# Substitutions in an antibody Fv modelled against a Nif11 domain-containing protein

The surface covered by the binder was largely helical, with a stretch of hydrophobic side chains set among many charged ones. It belonged to a Nif11 domain-containing protein from Pirellulaceae, and the sequence used may represent a single domain. All structures and outcomes reported here came from computational prediction, and none was measured in a laboratory.

Target sequence: MNQEDPTFAEKMLFNANLQEFAMRIGFICGLEAQEKISQAEAYDRIKQLWKELKRSKRNLNIGSDVDKG

Starting antibody Fv: VH: QVQLVQSGAEVKKPGASVKVSCKASGYTLTDSSMHWVRQAPGQGLEWIGEFIIYFRVINYNEKFKSKATMTVDTSTNTAYMELSSLRSEDTAVYYCASLPIYLEPDRKEYWGQGTLVTVSS VL: DIQMTQSPSSLSASVGDRVTITCSASSSVDDLYWYQQKPGKAPKLLIYDFNKLQSGVPSRFSGSGSGTDYTFTISSLQPEDIATYYCQQDSNDSVTFGQGTKVEIK

Predicted starting complex, target first:
Amino acid sequence: MNQEDPTFAEKMLFNANLQEFAMRIGFICGLEAQEKISQAEAYDRIKQLWKELKRSKRNLNIGSDVDKG
Amino acid sequence: QVQLVQSGAEVKKPGASVKVSCKASGYTLTDSSMHWVRQAPGQGLEWIGEFIIYFRVINYNEKFKSKATMTVDTSTNTAYMELSSLRSEDTAVYYCASLPIYLEPDRKEYWGQGTLVTVSS
Amino acid sequence: DIQMTQSPSSLSASVGDRVTITCSASSSVDDLYWYQQKPGKAPKLLIYDFNKLQSGVPSRFSGSGSGTDYTFTISSLQPEDIATYYCQQDSNDSVTFGQGTKVEIK
């Protein structure tokens, strides 16, 4: 339903991206626990994933609910 | 081995469109982000945009928002970039690049070989 | 957009020389990269996160800098280092490259 609430589709997409973020954090942690990457490399990969999530949030206008009206 | 293979060179007239492909092998494209970069003859590198595929988010350089369209076909593991309303200043080598680091131990950045698009009357 | 001003535009040095290239950003960046590009080839990432060497990159390459001024150094220039070098910034709003520095052997 493309016509319900202009922010509804954006909120659902960002929720899916939060779940994807959590899953990929799990992948990074798994690699580190298996000693396939160092703790420093794991930290750097989390930093990269966070930057990508920030870009996702900005593109979806999440956090602008106060201006509704 | 991880490899990005791009489609061949194209010669187009002004006003036409071109679609450049970038086929990934050795990893699953949806585990990565894909960047597109161009380089006009004798000039520097220019970022066109990125497709953060696992977040389904496309970020274009503002300069290219009305020129470029990025898509992905997950069934063929191939990324695409379409350029519309071509002009002579769009003559360049177009590169795809990817950093598939979340499932792999090696931190490596991969680039396609480039696709020359020539726009001439 | 954050502008990246790279200098010099070209340089010529002898094998074994120390080579230094600079990039200045118009404001703070989230991340900084250095790329090498040889004629007819795609760019190759050498340095990420300001000063970290990419896998397989020789230790004669290094990055440094603070604030808005960043430096790329080749401690002892080798014949295979003939290339054009680019800085690239990554920020919340944009990705931009410097203009490039062509490095040649005398």

Residues were numbered sequentially along each chain, without an antibody numbering scheme. Each mutant was made from the best design so far and compared with it, and its substitutions were carried forward only if it came out ahead.

## 1. Heavy Tyr102 and light Asp93

Phenylalanine in place of heavy Tyr102, with asparagine in place of light Asp93, left predicted binding about unchanged. Phe102 still lay against target Ile28 and Leu49 and also met Arg24, but lost the hydrogen bonds to target Glu52 and the Leu49 backbone. Light Asn93 found no lasting partner. The hydroxyl seemed dispensable, although the paired substitutions could have offset each other.

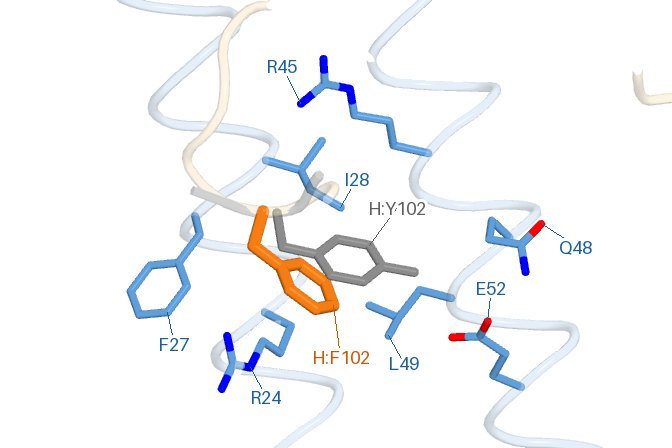
Phenylalanine in place of heavy Tyr102 near target Ile28, Leu49 and Glu52, with the old side chain gray, the new one orange and target residues blue. Each close-up shows one of several predicted models, with close polar atoms joined by dashes; the text goes by what most predictions agree on, which may be fewer bonds.

## 2. Heavy Leu103 and light Val95

With glycine in place of heavy Leu103 and phenylalanine in place of light Val95, the mutant came out ahead in the prediction. Glycine gave up most of leucine's contact with target Phe27, while the new ring rested against target Arg55, which valine had only grazed. Aromatic rings pair well with arginine, and glycine may have relaxed CDR-H3, but neither effect was isolated. Both substitutions were kept.

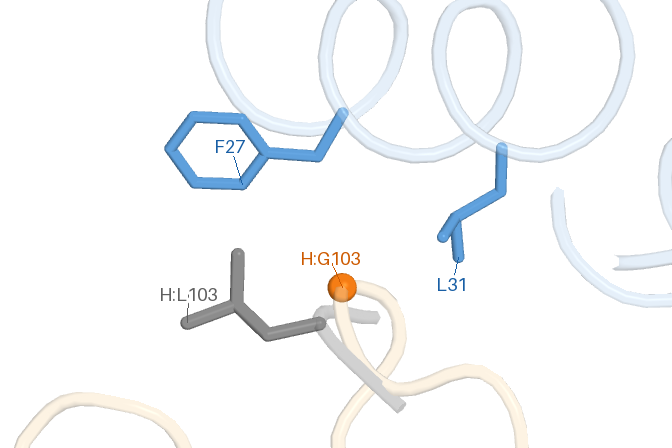
Glycine in place of heavy Leu103, beside target Phe27 and Leu31.

## 3. Heavy Tyr54, light Asp49 and light Phe95

Lysine in place of heavy Tyr54, asparagine in place of light Asp49 and arginine in place of light Phe95 gave a far poorer predicted binder, which could not be placed reliably on the target. Tyr54 had contacted target Glu20, Arg24, Leu49 and Glu52, Asp49 had paired with target Lys47, and Phe95 had covered target Arg55. Added positive charge near these basic residues was a plausible cause.

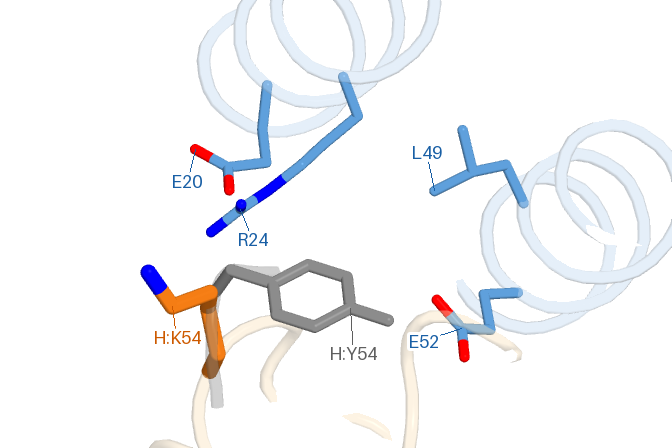
Lysine in place of heavy Tyr54, with target Glu20, Arg24, Leu49 and Glu52.

## 4. Light Asp93

Asparagine in place of light Asp93, this time alone, was predicted to bind more tightly and was retained. Aspartate had by now formed a salt bridge with target Arg58. Asparagine stayed against target Arg55 and Arg58 but hydrogen-bonded to the backbone of the former and to the latter. An amide can donate as well as accept hydrogen bonds, which may have outweighed the lost charge in this background.

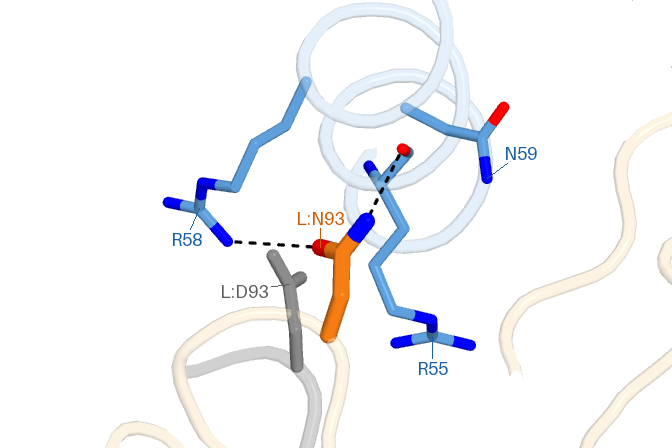
Asparagine in place of light Asp93, among target Arg55, Arg58 and Asn59.

## 5. Heavy Phe55

Leucine in place of heavy Phe55 was computed to be unfavorable. The CDR-H2 ring had sat among target Asn17, Glu20, Phe21, Leu49, Glu52, Leu53 and Ser56. Leucine kept the polar neighbours but lost hydrophobic Phe21, Leu49 and Leu53, suggesting that a short, branched side chain could not reach far enough into this pocket.

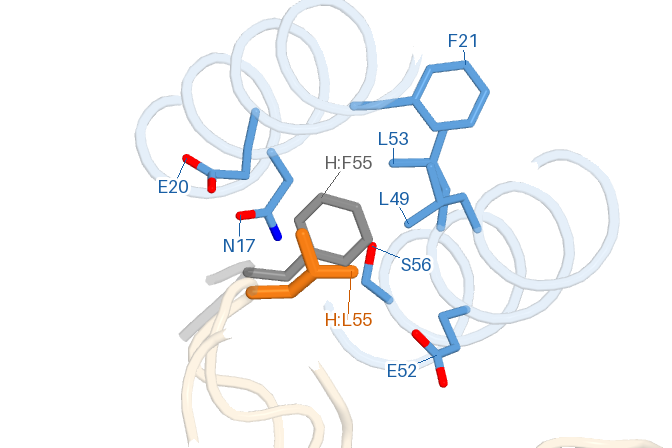
Leucine in place of heavy Phe55, with target Phe21, Leu49, Leu53 and their neighbours.

## 6. Heavy Asp31

The mutant with tyrosine in place of heavy Asp31 came out far behind in the prediction. A salt bridge to target Arg24 gave way to simple packing, and heavy Thr30 lost its backbone hydrogen bond to the same arginine. Heavy Tyr102 also left target Ile28. The carboxylate probably helped to anchor this part of the interface.

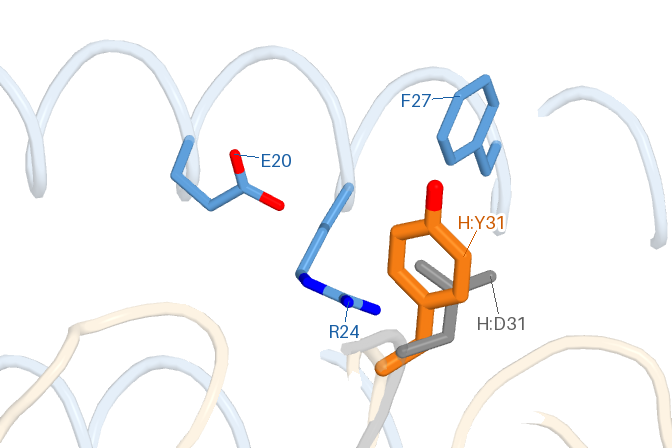
Tyrosine in place of heavy Asp31, near target Glu20, Arg24 and Phe27.

## 7. Heavy Asp31, heavy Tyr54 and light Tyr33

Serine in place of heavy Asp31, leucine in place of heavy Tyr54 and glycine in place of light Tyr33 were together predicted to bind much more weakly. Serine scarcely reached target Arg24, and leucine lost tyrosine's contact with target Leu49 and hydrogen bond to target Glu52. Light position 33 had no stable contact before or after. The result again pointed toward the Arg24 salt bridge, without isolating it.

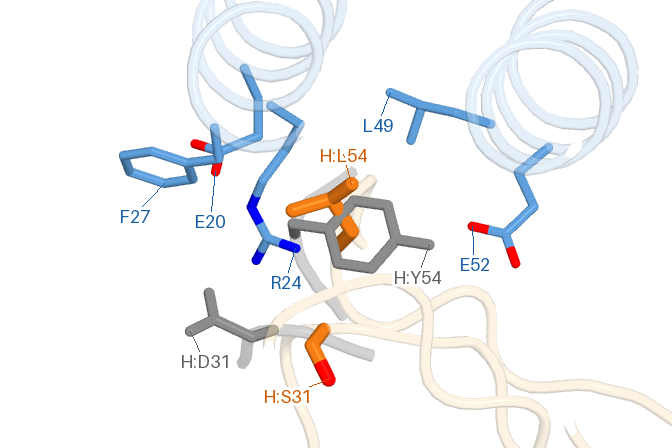
Leucine in place of heavy Tyr54 and serine in place of heavy Asp31, around target Arg24, Leu49 and Glu52.

## 8. Light Asp31

Glutamate in place of light Asp31 made no clear difference to the prediction. Both acids formed a salt bridge with target Lys51, whose flexible side chain presumably accommodated the extra length. Aspartate stayed.

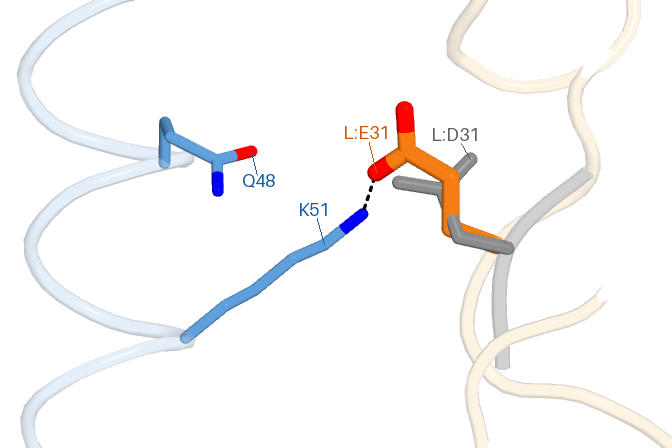
Glutamate in place of light Asp31, beside target Gln48 and Lys51.

## 9. Heavy Asp106

The prediction was also about level for glutamate in place of heavy Asp106. Either acid only brushed target Arg45, so the longer side chain gained nothing. Neighbouring heavy Arg107 lost its salt bridge to target Glu41 but also its like-charge approach to Arg45, changes that may have cancelled.

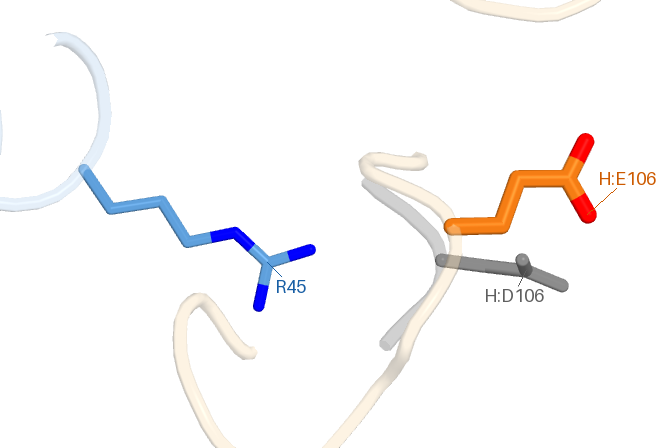
Glutamate in place of heavy Asp106, near target Arg45.

## 10. Heavy Phe55

Tyrosine in place of heavy Phe55 made a much poorer predicted binder. The ring kept its neighbours apart from target Leu49, so its own contacts hardly explained so large a drop. Elsewhere, heavy Val57 left target Leu60 and heavy Tyr102 left target Ile28. A hydroxyl that fitted badly in the pocket may have shifted the binder.

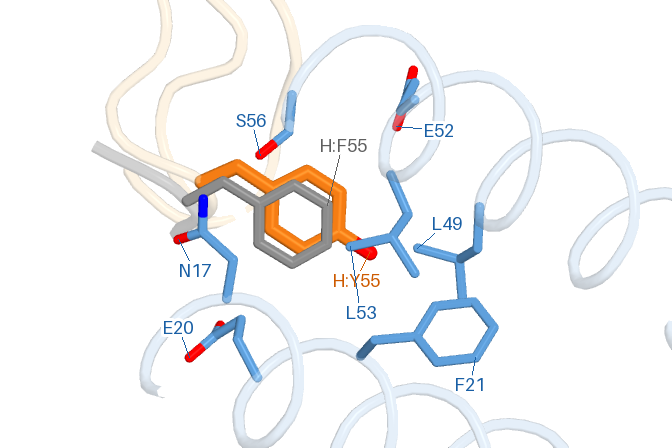
Tyrosine in place of heavy Phe55, among target Asn17, Phe21, Leu49 and Leu53.

## 11. Heavy Arg56, heavy Val57 and light Asn93

Histidine in place of heavy Arg56, arginine in place of heavy Val57 and serine in place of light Asn93 were computed to be strongly unfavorable, and no dependable complex emerged. Arg56 had lain against target Leu13, Val57 against target Ser56, Asn59 and Leu60, and Asn93 had bonded to target Arg55 and Arg58. A long cation may have crowded the valine's site, though any of the substitutions could have been responsible.

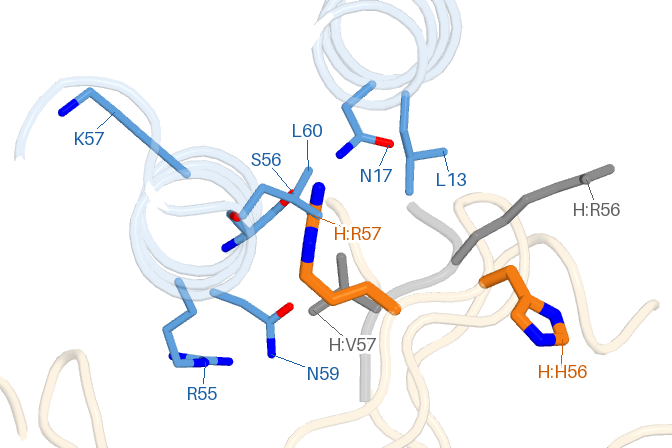
Arginine in place of heavy Val57 and histidine in place of heavy Arg56, laid onto the earlier design's pose near target Leu13, Ser56, Asn59 and Leu60.

## 12. Heavy Glu50, Asn59 and Tyr102

Aspartate in place of heavy Glu50, glutamate in place of heavy Asn59 and leucine in place of heavy Tyr102 put the mutant far behind in the prediction. Asp50 kept the salt bridge to target Arg55 but not the packing, and Glu59 still hydrogen-bonded to target Asn59. Leu102 retained target Arg24 while losing Ile28, Leu49 and Glu52. The missing ring was a likely contributor, but CDR-H2 also lost contact with target Leu13 and Leu60.

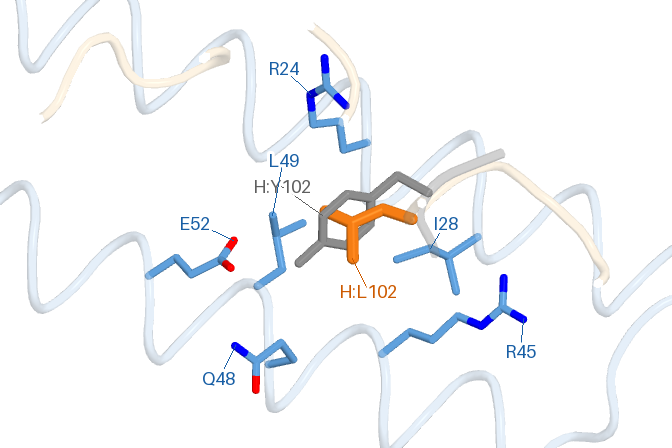
Leucine in place of heavy Tyr102, with target Arg24, Ile28, Leu49 and Glu52.

## 13. Heavy Leu29, Thr30 and Pro105

Isoleucine in place of heavy Leu29, alanine in place of heavy Thr30 and glycine in place of heavy Pro105 yielded a better predicted binder. Position 29 stayed clear of the target, and position 30 lost its backbone hydrogen bond to target Arg24. Gly105 kept the bond to target Arg45 and added a backbone-to-backbone bond with target Lys36, against which heavy Glu104 now packed. Glycine's flexibility and backbone NH, which proline lacks, offered a possible explanation, though it was not tested alone. All three were carried forward.

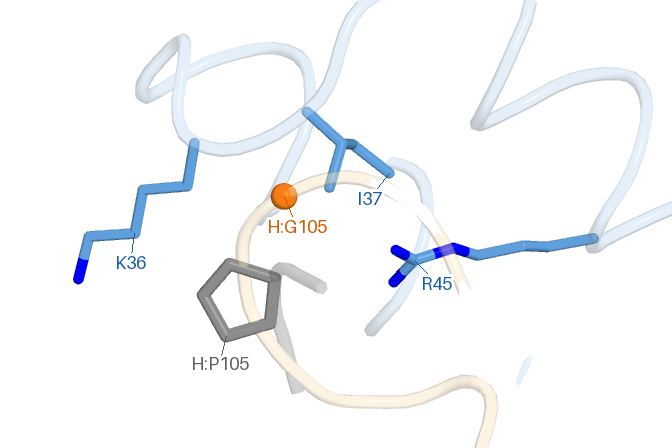
Glycine in place of heavy Pro105, beside target Lys36, Ile37 and Arg45.

## 14. Heavy Leu99, heavy Arg107 and light Asn92

Predicted binding held roughly steady with methionine in place of heavy Leu99, lysine in place of heavy Arg107 and arginine in place of light Asn92. Met99 drew away from target Gln48, and Arg92 packed against the like-charged target Arg58. Lys107 lost arginine's packing and its hydrogen bond to target Gln48 but preserved the salt bridges to target Glu41 and Asp44, suggesting that charge mattered most there.

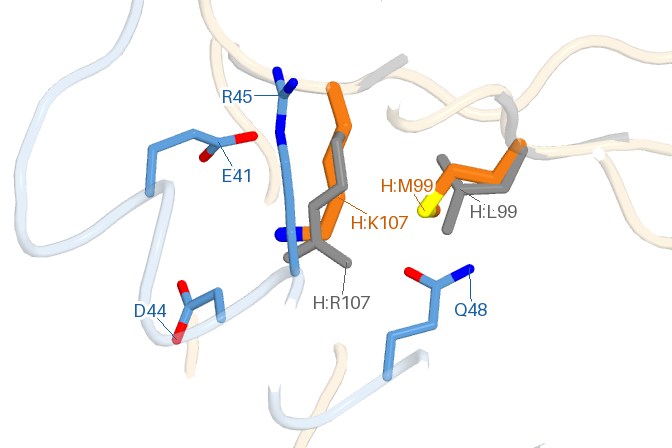
Lysine in place of heavy Arg107 and methionine in place of heavy Leu99, with target Glu41, Asp44, Arg45 and Gln48.

## 15. Heavy Tyr102 and light Asp30

A mutant carrying lysine in place of heavy Tyr102 and asparagine in place of light Asp30 was predicted to bind more weakly. Tyrosine had covered target Arg24, Phe27 and Ile28, whereas lysine packed only against Phe27 and brought its positive charge close to Arg24. Asn30 lost the salt bridge to target Lys54. Either electrostatic change could have accounted for the decline.

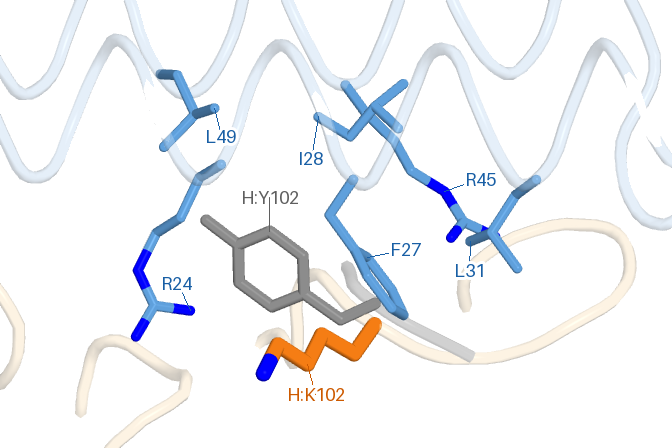
Lysine in place of heavy Tyr102, near target Arg24, Phe27 and Ile28.

## 16. Heavy Phe55

Methionine in place of heavy Phe55 came out about even in the prediction. It kept the backbone hydrogen bond to target Asn17 and packed against Asn17 and Leu53, but lost target Glu20, Phe21, Glu52 and Ser56. A ring was therefore apparently not essential. Methionine, like phenylalanine, reached Leu53 without bringing a hydroxyl, which may explain why it fared better than leucine or tyrosine.

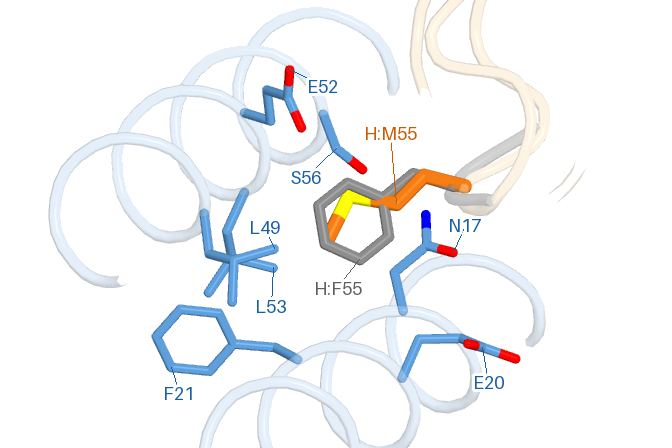
Methionine in place of heavy Phe55, with target Asn17, Phe21, Leu53 and their neighbours.

## 17. Heavy Ile52, Tyr102 and Asp106

Phenylalanine in place of heavy Ile52, arginine in place of heavy Tyr102 and tryptophan in place of heavy Asp106 came out far behind in the prediction, with no trustworthy binding geometry. Ile52 had touched target Glu52, Tyr102 had lain over target Arg24, Phe27 and Ile28, and Asp106 had sat near target Glu41. Added bulk or repulsion from Arg24 could have been responsible.

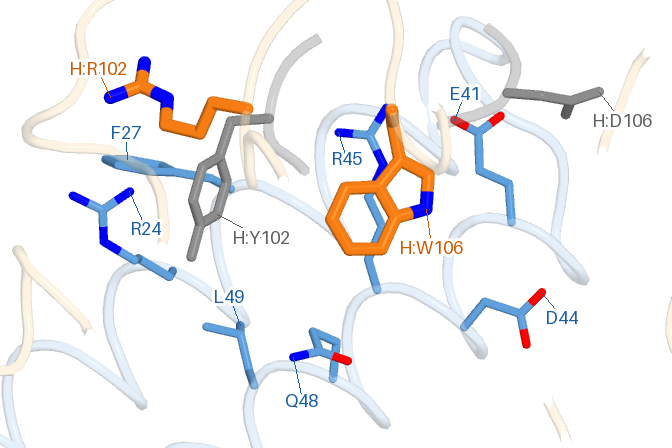
Arginine in place of heavy Tyr102 and tryptophan in place of heavy Asp106, with target Arg24, Phe27, Glu41 and Arg45.

## The final design and the target's preferences

The best design overall was mutant 13, a far better predicted binder than the starting Fv, with a confidently modelled interface. It had accumulated heavy Ile29, Ala30, Gly103 and Gly105, and light Asn93 and Phe95.

Final antibody Fv: VH: QVQLVQSGAEVKKPGASVKVSCKASGYTIADSSMHWVRQAPGQGLEWIGEFIIYFRVINYNEKFKSKATMTVDTSTNTAYMELSSLRSEDTAVYYCASLPIYGEGDRKEYWGQGTLVTVSS VL: DIQMTQSPSSLSASVGDRVTITCSASSSVDDLYWYQQKPGKAPKLLIYDFNKLQSGVPSRFSGSGSGTDYTFTISSLQPEDIATYYCQQDSNNSFTFGQGTKVEIK

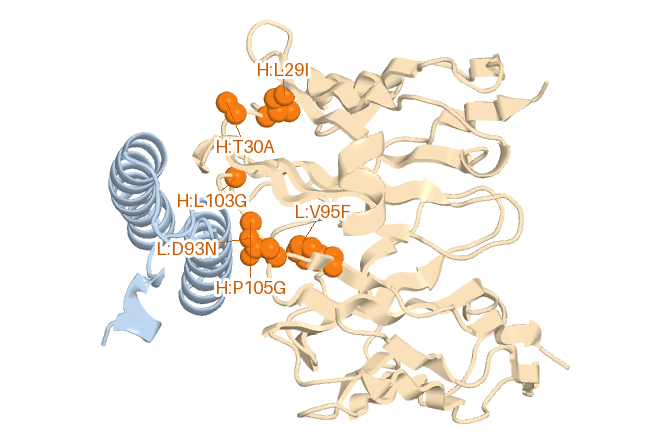
The final complex, with the target pale blue, the binder pale orange and side chains that differ from the start as orange spheres.

The predictions favored phenylalanine or methionine at heavy 55, reaching target Leu53, and an aromatic ring at heavy 102, near target Arg24 and Ile28. Around these they favored complementary charges: aspartate at heavy 31 for target Arg24, either acid at light 31 for target Lys51, and a basic residue at heavy 107 for target Glu41 and Asp44. Heavy Glu50 and light Asp90 paired with target Arg55, where neutral asparagine at light 93 was preferred to aspartate. Glycines at heavy 103 and 105 and phenylalanine at light 95 were favored within combinations.

The predictions argued against leucine or tyrosine at heavy 55 and tyrosine at heavy 31. Less certainly, since these were tried only alongside other substitutions, they argued against replacing heavy Tyr54, removing the ring at heavy 102, and adding positive charge near target Arg24 or Arg55.